Reading an antibody interface with a halobacterial luciferase family protein

The starting design is an antibody Fv that meets its target, a luciferase family protein from Halobacteria, mainly through CDR-H2, CDR-H3, CDR-L1 and CDR-L3. All structures and binding effects here come from computer modelling, and none has been measured.

Target sequence: MIRRNSPLVERLIREAGSWPGVTVGDHRFGGTEFLVASREIGHVHGWGMLDVNFLRRLRDVLVDADLTGVHHLLTDSGWTTFMLRTEADYDRARWLLRLSYLYQVSVLQKRADGTEPYAAVDVAAELRKLDPPEAVRAAFERRSAPA

Starting design: VH: QVQLVQSGAEVKKPGSSVKVSCKASGGSLYNSVVSWVRQAPGQGLEWMGWILQIYRTINYAQKFQGRVIITADESSNTAYMELNSLKSEDTAVYYCAKLSLLLYLRNAEVDPNDAAIWGQGTMVTVSS VL: DIVLTQTPLSLPVSLGDQASISCRSSQSLVDRYGDNDFHWYLQKPGQSPKLLIYKVSNRASGVPDRFSGSGSGTDFTLKISRVEAEDLGVYFCSQVSSSDTLTFGAGTKLELK

The predicted pose of the binder on its target:
């Protein structure tokens, strides 16, 4: 089966695949998935259907803010679906996938190994660059804050 | 209750083509894996390919690559399989099957009534 | 390319017998989540195949509890605790590979002695 990704999907794969610790692999039915340390942050189908994995609390805030939609089949989950169809969609698609990436990295960094490619990622600084709405930032940082 | 109704039996000459239709009622093919499977007389089941409209993907069995074309029309809720350059060994009953995509999604509950539904089959006879 | 090998290819029985059908895969069918995309179908004479067991051990709607499926990885078994006349036909195992290709076993014909 020949994979037929749109130019925008190919761009997203190339960009996200460059993030520290991200591996890119095949997803079922012709999709491409993105992993960090065996945690799936999302996957994309070639015509632009992007599914991004979040903790349920974060998913709820993102959907309430109209930044993405519930998953096209798993509507009662932490998964979201966003359609990457035009150049205008690219920044949001990247933003969503990057947010999931940063959240997973924040969890992984608590293991205190320090040898992994993502160990040097400054999650706080990268989150500031994303400039999320306050509700999203609050949901993200509550999970990341140690007791 | 989902039903798949296939087009009628066909008699074809070697070298010609056949196009079999598979129309669903009671459920949508759009978010389901629609698979085409054939069975020669007295033989087992042979997978030909599938289409999954929601992801805009098609996969063909290697044996049929280049001879089979699988398509679907969302508005008519109908899938099609076209087999070209027919030979006598292509004489078979051709089935469509609707497989729930939920069978392949992690943490999805599958309705046991809707996991896999088969059409009635279409006999295609290839003779000179 | 995954090959499913069913044994036996023909299984003569008397009504009331226990029947056991084996299906062996050339590669492990366990995905990274521990799931097996492995299913059983029954095709009665003159009919389309019908789903019998999905995901190894789950009975499809209307399938009596005398049918059970088990196995993992490469070895899978379908058992019928007491064969009834309506159980006669050809049983096919089936799988979907990680490359999303389907394969079927050659079939096991359950028939009267």
């Amino acid at each position: 089966m020949i994979r037929r990704n749109s130019p925008l999907v190919e761009r997203l794969i190339r960009e996200a695949g460059s993030w520290p610790g991200v591996t890119v692999g095949d997803h079922r039915f012709g999709g491409t998935e993105f992993l960090v340390a065996s945690r799936e942050i999302g996957h994309v189908h070639g015509w632009g259907m992007l599914d991004v994995n979040f903790l349920r609390r974060l998913r709820d805030v993102l959907v309430d803010a109209d930044l993405t939609g519930v998953h096209h089949l798993l509507t009662d989950s932490g998964w979201t679906t966003f359609m990457l169809r035009t150049e205008a969609d690219y920044d949001r698609a990247r933003w969503l996938l990057r947010l999931s990436y940063l959240y997973q990295v924040s969890v992984l960094q608590k293991r205190a190994d320090g040898t992994e490619p993502y160990a040097a990622v400054d999650v706080a600084a990268e989150l500031r660059k994303l400039d999320p709405p306050e509700a999203v930032r609050a949901a993200f940082e509550r999970r990341s804050a140690p007791a | 209750q989902v039903q798949l109704v296939q087009s009628g039996a066909e008699v074809k000459k070697p070298g010609s083509s056949v196009k079999v239709s598979c129309k669903a009622s009671g459920g949508s093919l759009y978010n389901s894996v629609v698979s085409w499977v054939r069975q020669a007389p007295g033989q087992g089941l042979e997978w030909m390919g599938w289409i999954l409209q929601i992801y805009r993907t098609i996969n063909y069995a290697q044996k049929f690559q280049g001879r089979v074309i699988i398509t679907a029309d969302e508005s008519s809720n109908t899938a099609y399989m076209e087999l070209n350059s027919l030979k006598s060994e292509d004489t078979a009953v051709y089935y469509c099957a609707k497989l729930s995509l939920l069978l392949y999604l992690r943490n999805a509950e599958v309705d046991p009534n809707d996991a896999a539904i088969w059409g009635q089959g279409t006999m295609v006879t290839v003779s000179s | 390319d995954i090959v499913l090998t069913q044994t036996p290819l023909s299984l003569p029985v008397s009504l009331g017998d226990q029947a056991s059908i084996s299906c062996r895969s050339s590669q492990s069918l366990v995905d990274r989540y521990g799931d097996n995309d492995f299913h059983w179908y029954l095709q009665k004479p003159g009919q389309s195949p019908k789903l019998l067991i999905y995901k190894v051990s789950n009975r499809a709607s209307g399938v009596p509890d005398r049918f059970s499926g088990s196995g993992s990885g490469t070895d899978f078994t379908l058992k019928i605790s007491r064969v009834e006349a309506e159980d006669l036909g050809v049983y096919f195992c089936s799988q979907v590979s990680s490359s999303d290709t389907l394969t079927f076993g050659a079939g096991t014909k359950l028939e009267l002695k």

Binder residues carry the prefix H: for the heavy chain or L: for the light, and target residues have none, so H72 is a target histidine. Numbering runs sequentially along each chain.

The heavy chain surrounds F29 with nonpolar side chains and reaches W47, M49, H72, L73 and L74. The light chain makes polar contacts with R28, E33 and E40. Each variant is built on and compared with the reference, the best design so far.

What does H:Y104L/H:L105M do in CDR-H3? It brings a large predicted loss. H:Y104 lies against R28 and F29, whereas leucine keeps the F29 contact and meets R28 through a backbone hydrogen bond. Methionine at H:105 still touches L74 but lets go of L73. Poorer packing at either position could be responsible.

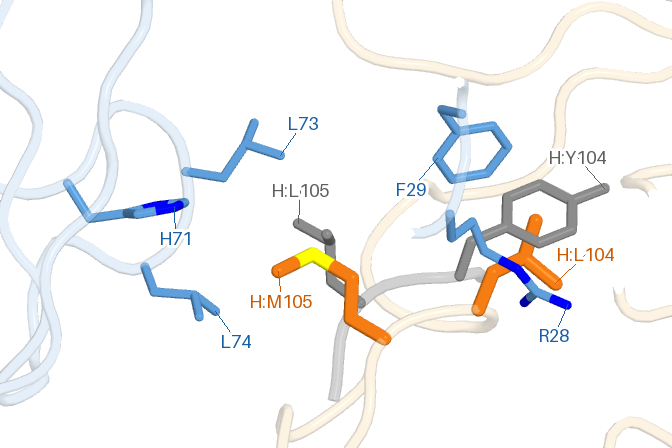
H:Y104L/H:L105M near R28, F29, L73 and L74, with old side chains in gray, new ones in orange and target residues in blue. Dashes in these pictures mark polar contacts in a single prediction; a bond that most other predictions lack is treated as absent in the text.

How does H:I58T/L:V96L fare? Predicted binding is improved, and this variant becomes the reference. H:58 only grazes M1 with either side chain. In CDR-L3, valine hardly reaches R28, but the longer leucine rests against F29 and adds a backbone hydrogen bond to R28. That makes leucine the likelier contributor, though it is not tested alone.

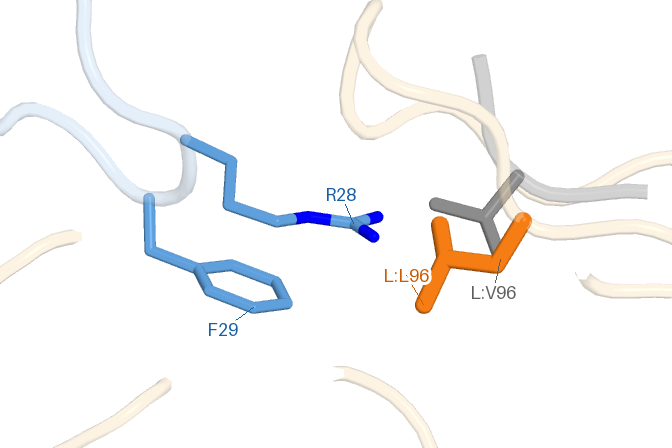
L:V96L beside R28 and F29.

What follows when H:Y30A/H:Y104S trims two tyrosines? Predicted affinity decreases. H:Y30 in CDR-H1 gives up a marginal touch on W47, and serine at H:104 keeps F29 but loses R28. A broad ring can lie along an arginine side chain in a way serine cannot, which may account for part of the loss.

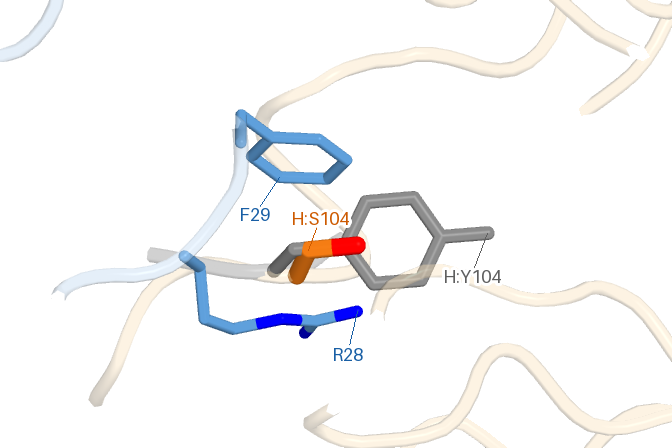
H:Y104S with R28 and F29.

And H:A108G/L:D100Y? Predicted binding is much weaker, and the modelling finds no reliable placement for the antibody. H:A108 only brushes L74 in the reference, while L:D100 forms a salt bridge with R28 and a hydrogen bond to the F29 backbone. Removing that charge is a plausible cause, but the new contacts cannot be read.

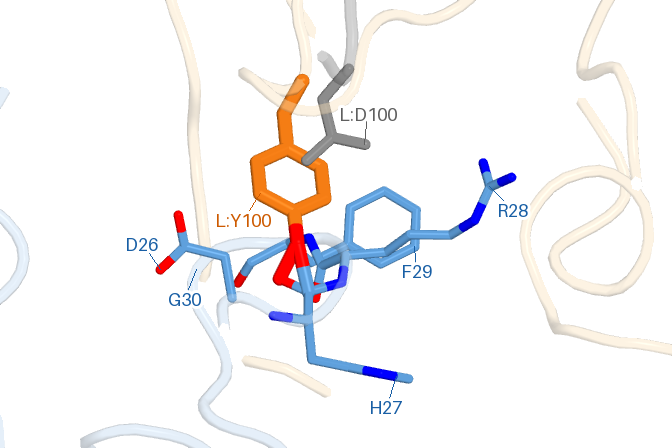
L:D100Y near the target stretch from D26 to G30.

What is the effect of H:L99A/L:S98Q? Predicted binding is essentially unchanged, so the reference stays. H:99 makes no lasting target contact as leucine or alanine. Glutamine at L:98 leans on R28, which serine scarcely reaches, yet the added contact brings the pair no evident benefit.

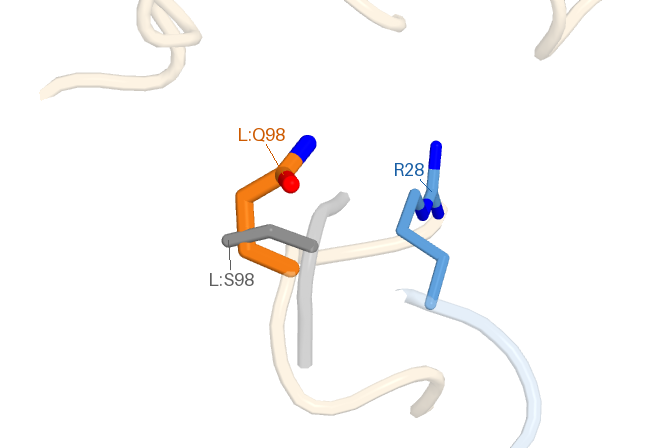
L:S98Q next to R28.

How does CDR-H2 respond to two smaller side chains, H:L52V/H:T57S? The result is a predicted gain, and both substitutions are carried forward. Valine keeps leucine's contact with F29. Where threonine rests against F29, serine hydrogen bonds to its backbone. Less bulk may allow a better fit here, even though this model loses the L:S97 backbone hydrogen bond and the L:D100 salt bridge to R28.

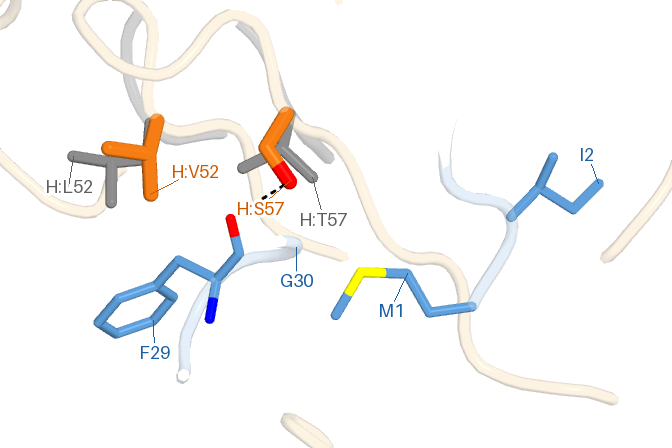
H:L52V/H:T57S with M1, I2, F29 and G30.

What happens with the charged pair H:Y30D/H:Y55R? Predicted affinity decreases sharply, and no dependable binding arrangement emerges. H:Y30 has no steady partner in this reference, but H:Y55 nestles among F29, H45, M49 and H72 and hydrogen bonds to H72. A flexible, charged arginine is probably a poor stand-in for a ring in that largely aromatic setting.

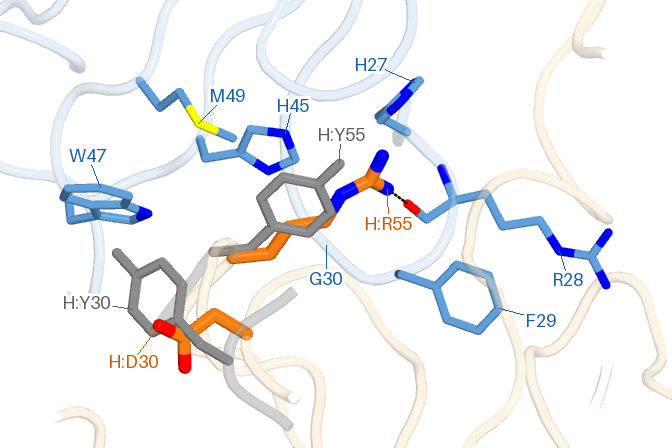
H:Y30D/H:Y55R in the region of F29, H45, W47 and M49.

Where does H:N107G/L:D31N lead? It is predicted to stabilize the complex and becomes the new reference. Neither position holds a contact with the target before or after, although the backbone hydrogen bond from L:S97 to R28 returns. The effect may be indirect, through loop shape or the removal of a negative charge, and the contacts do not settle it.

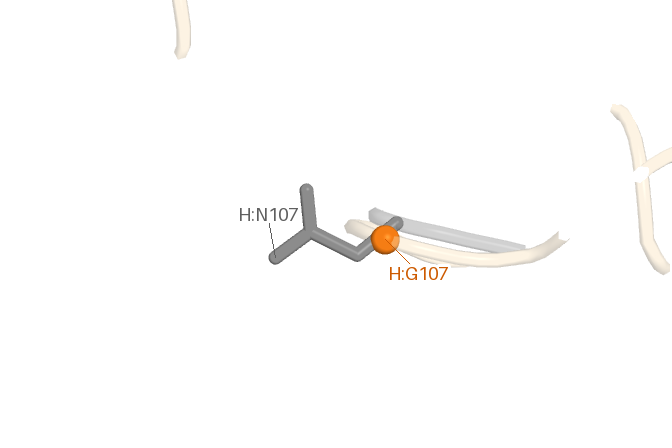
H:N107G, with no target residue close enough to be drawn.

What comes of H:I54W/H:Y55Q? Predicted binding is greatly reduced. Tryptophan keeps isoleucine's contacts with M49 and H72 but not its backbone hydrogen bond to W47. Glutamine picks up such a bond, hydrogen bonds to H45 and touches M49, yet leaves F29 and H72. Elsewhere, H:L105 comes away from L73 and L74, and L:Y33 switches from E40 to E33. The new polar contacts apparently cannot replace the original fit.

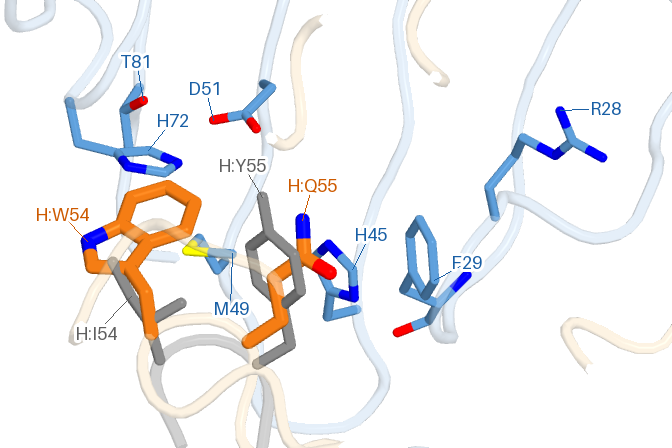
H:I54W/H:Y55Q among R28, F29, H45, M49 and H72.

How do two aromatic substitutions, H:R56F/L:D100Y, compare with the reference? They give a large predicted loss. Phenylalanine keeps the W47 contact, adds R3 and removes a positive charge near R85. Tyrosine spreads over D26 through F29 and hydrogen bonds to the H27 backbone, but gives up the salt bridge to R28 and the bond to the F29 backbone. Both variants carrying L:D100Y fare badly, suggesting that charge pairing matters more here than contact area.

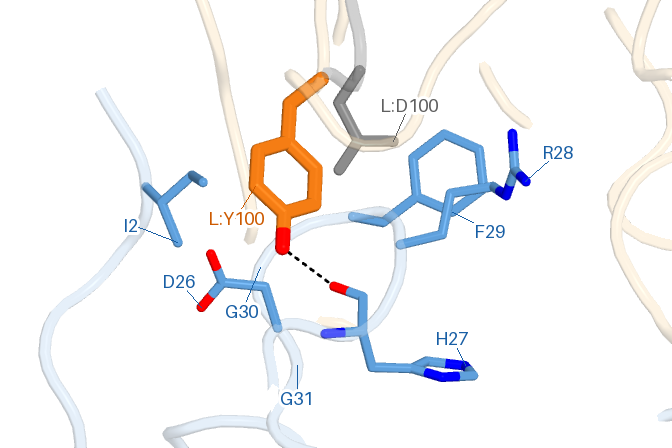
L:D100Y alongside D26, H27, R28 and F29.

What about H:L101S/L:R32L? This pair is predicted to destabilize the complex severely. H:L101 bridges F29 and L73, and L:R32 forms salt bridges with E33 and E40, while neither replacement stays in contact with the target. The antibody shifts, also losing the salt bridge between L:D37 and R28. A hydrophobic anchor and a charged one vanish together, so their shares cannot be separated.

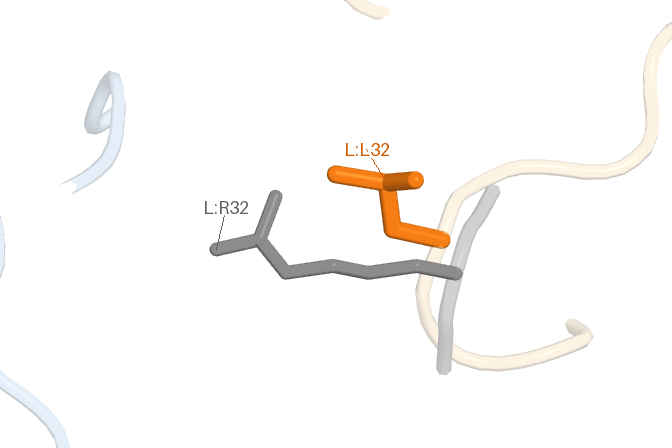
L:R32L with the earlier binder overlaid on the new pose and no target residue near enough to be drawn.

What does H:I54K/H:L102F bring? Predicted binding is far weaker. The contacts do not explain it: lysine keeps isoleucine's interactions with W47, M49 and H72, and phenylalanine settles against L73 and L74, which leucine only skims. Burying a charge beside M49 or crowding CDR-H3 might be the cost.

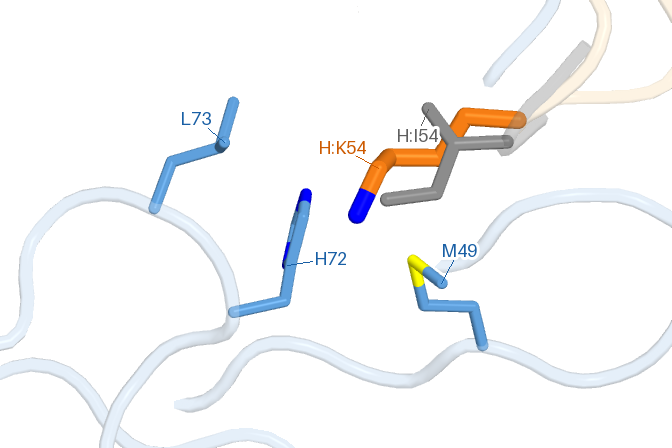
H:I54K near M49, H72 and L73.

How does H:R56K/H:S57G turn out? Predicted binding is reduced. Lysine touches W47 as arginine does, without the close approach to the like-charged R85. Glycine has no hydroxyl, and the hydrogen bond from H:57 to the F29 backbone disappears. That bond, along with glycine's greater flexibility, offers a reasonable explanation, though lysine may contribute.

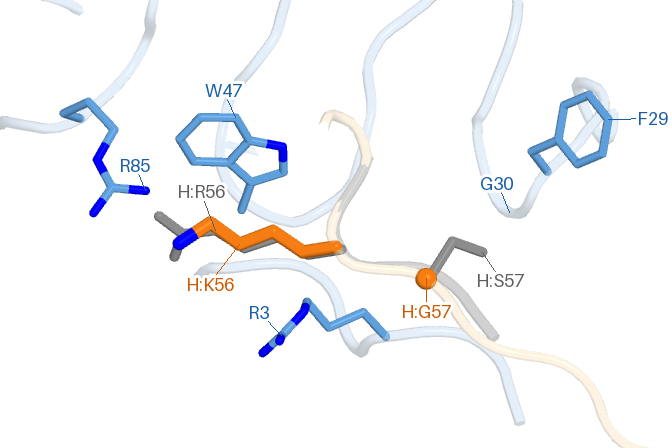
H:R56K/H:S57G with R3, F29, G30, W47 and R85.

What results from H:N59M/L:Y33H? There is no clear predicted gain or loss, and the reference is kept. Methionine touches M1 just as asparagine does. Histidine in CDR-L1 remains at the fringe of E40 without tyrosine's hydrogen bond, so that bond seems dispensable, at least in this pairing.

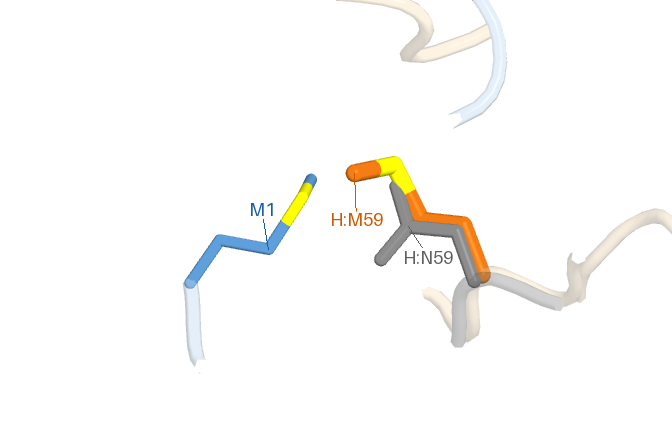
H:N59M beside M1.

And a charge reversal paired with a lost hydroxyl, H:R56D/H:Y104F? Predicted affinity decreases steeply. Aspartate might be expected to suit nearby R85, but it forms no salt bridge and nearly loses W47. Phenylalanine preserves the contacts with R28 and F29, while L:S97 loses its backbone bond to R28. Weaker packing on W47 is one candidate, but a role for the tyrosine hydroxyl cannot be excluded.

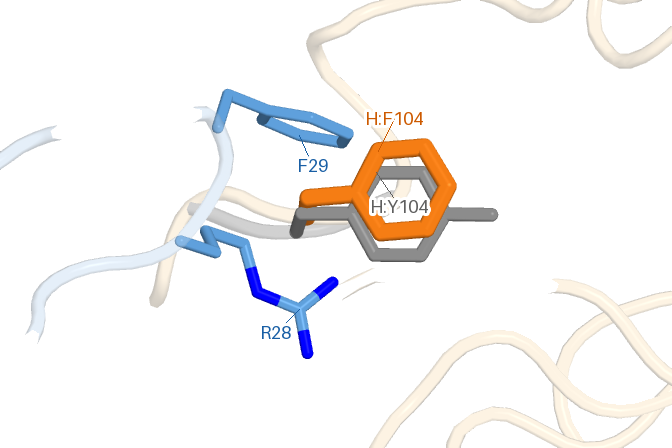
H:Y104F against R28 and F29.

What is the outcome of H:N59D/L:Y33S? It is a predicted loss. Aspartate keeps the M1 contact and adds a hydrogen bond to its backbone, while serine at L:33 falls out of touch with the target. Since histidine was tolerated there, a ring may matter more than the bond to E40, or the new charge at H:59 may be unfavorable.

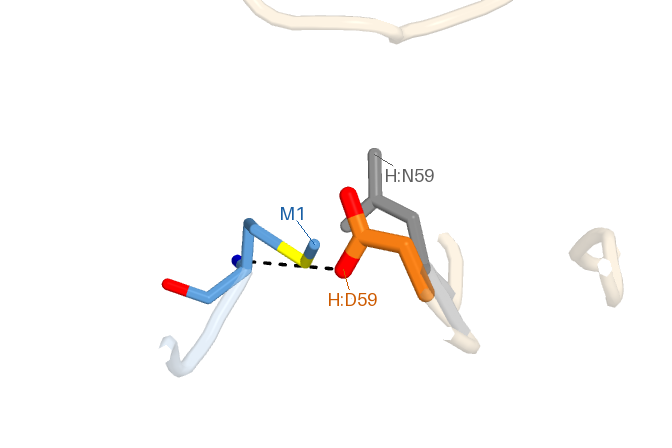
H:N59D next to M1.

The best design overall is the last reference, which carries H:L52V/H:T57S/H:I58T/H:N107G/L:D31N/L:V96L. Its predicted binding is much stronger than that of the starting design, and its interface is modelled with confidence.

Final design: VH: QVQLVQSGAEVKKPGSSVKVSCKASGGSLYNSVVSWVRQAPGQGLEWMGWIVQIYRSTNYAQKFQGRVIITADESSNTAYMELNSLKSEDTAVYYCAKLSLLLYLRGAEVDPNDAAIWGQGTMVTVSS VL: DIVLTQTPLSLPVSLGDQASISCRSSQSLVNRYGDNDFHWYLQKPGQSPKLLIYKVSNRASGVPDRFSGSGSGTDFTLKISRVEAEDLGVYFCSQLSSSDTLTFGAGTKLELK

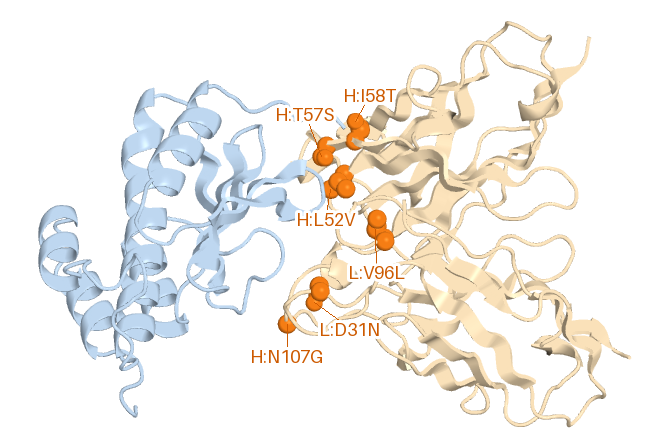
The final complex, with the target in pale blue, the binder in pale orange and side chains that differ from the start as orange spheres.

The predictions favor a binder that encloses F29 with nonpolar side chains: H:V33, H:W50, H:V52, H:L101, H:Y104 and L:L96, with a small hydroxyl at H:57 for its backbone. They favor isoleucine at H:54 and tyrosine at H:55 against M49 and H72, arginine at H:56 against W47 despite nearby R85, and leucines at H:101 and H:105 over L73 and L74. On the light chain, they favor complementary charges, with L:D37 and L:D100 facing R28 and L:R32 facing E33 and E40. H:59 and L:98 appear more tolerant.

Because every substitution comes paired, these preferences remain inferences. The predictions argue against replacing H:Y55 or H:Y104, putting bulk or charge at H:54, shortening H:56 or L:33 drastically, and trading salt bridges for hydrophobic contact. They favor modest adjustments around the existing anchors, since added contacts alone are a poor guide to predicted binding.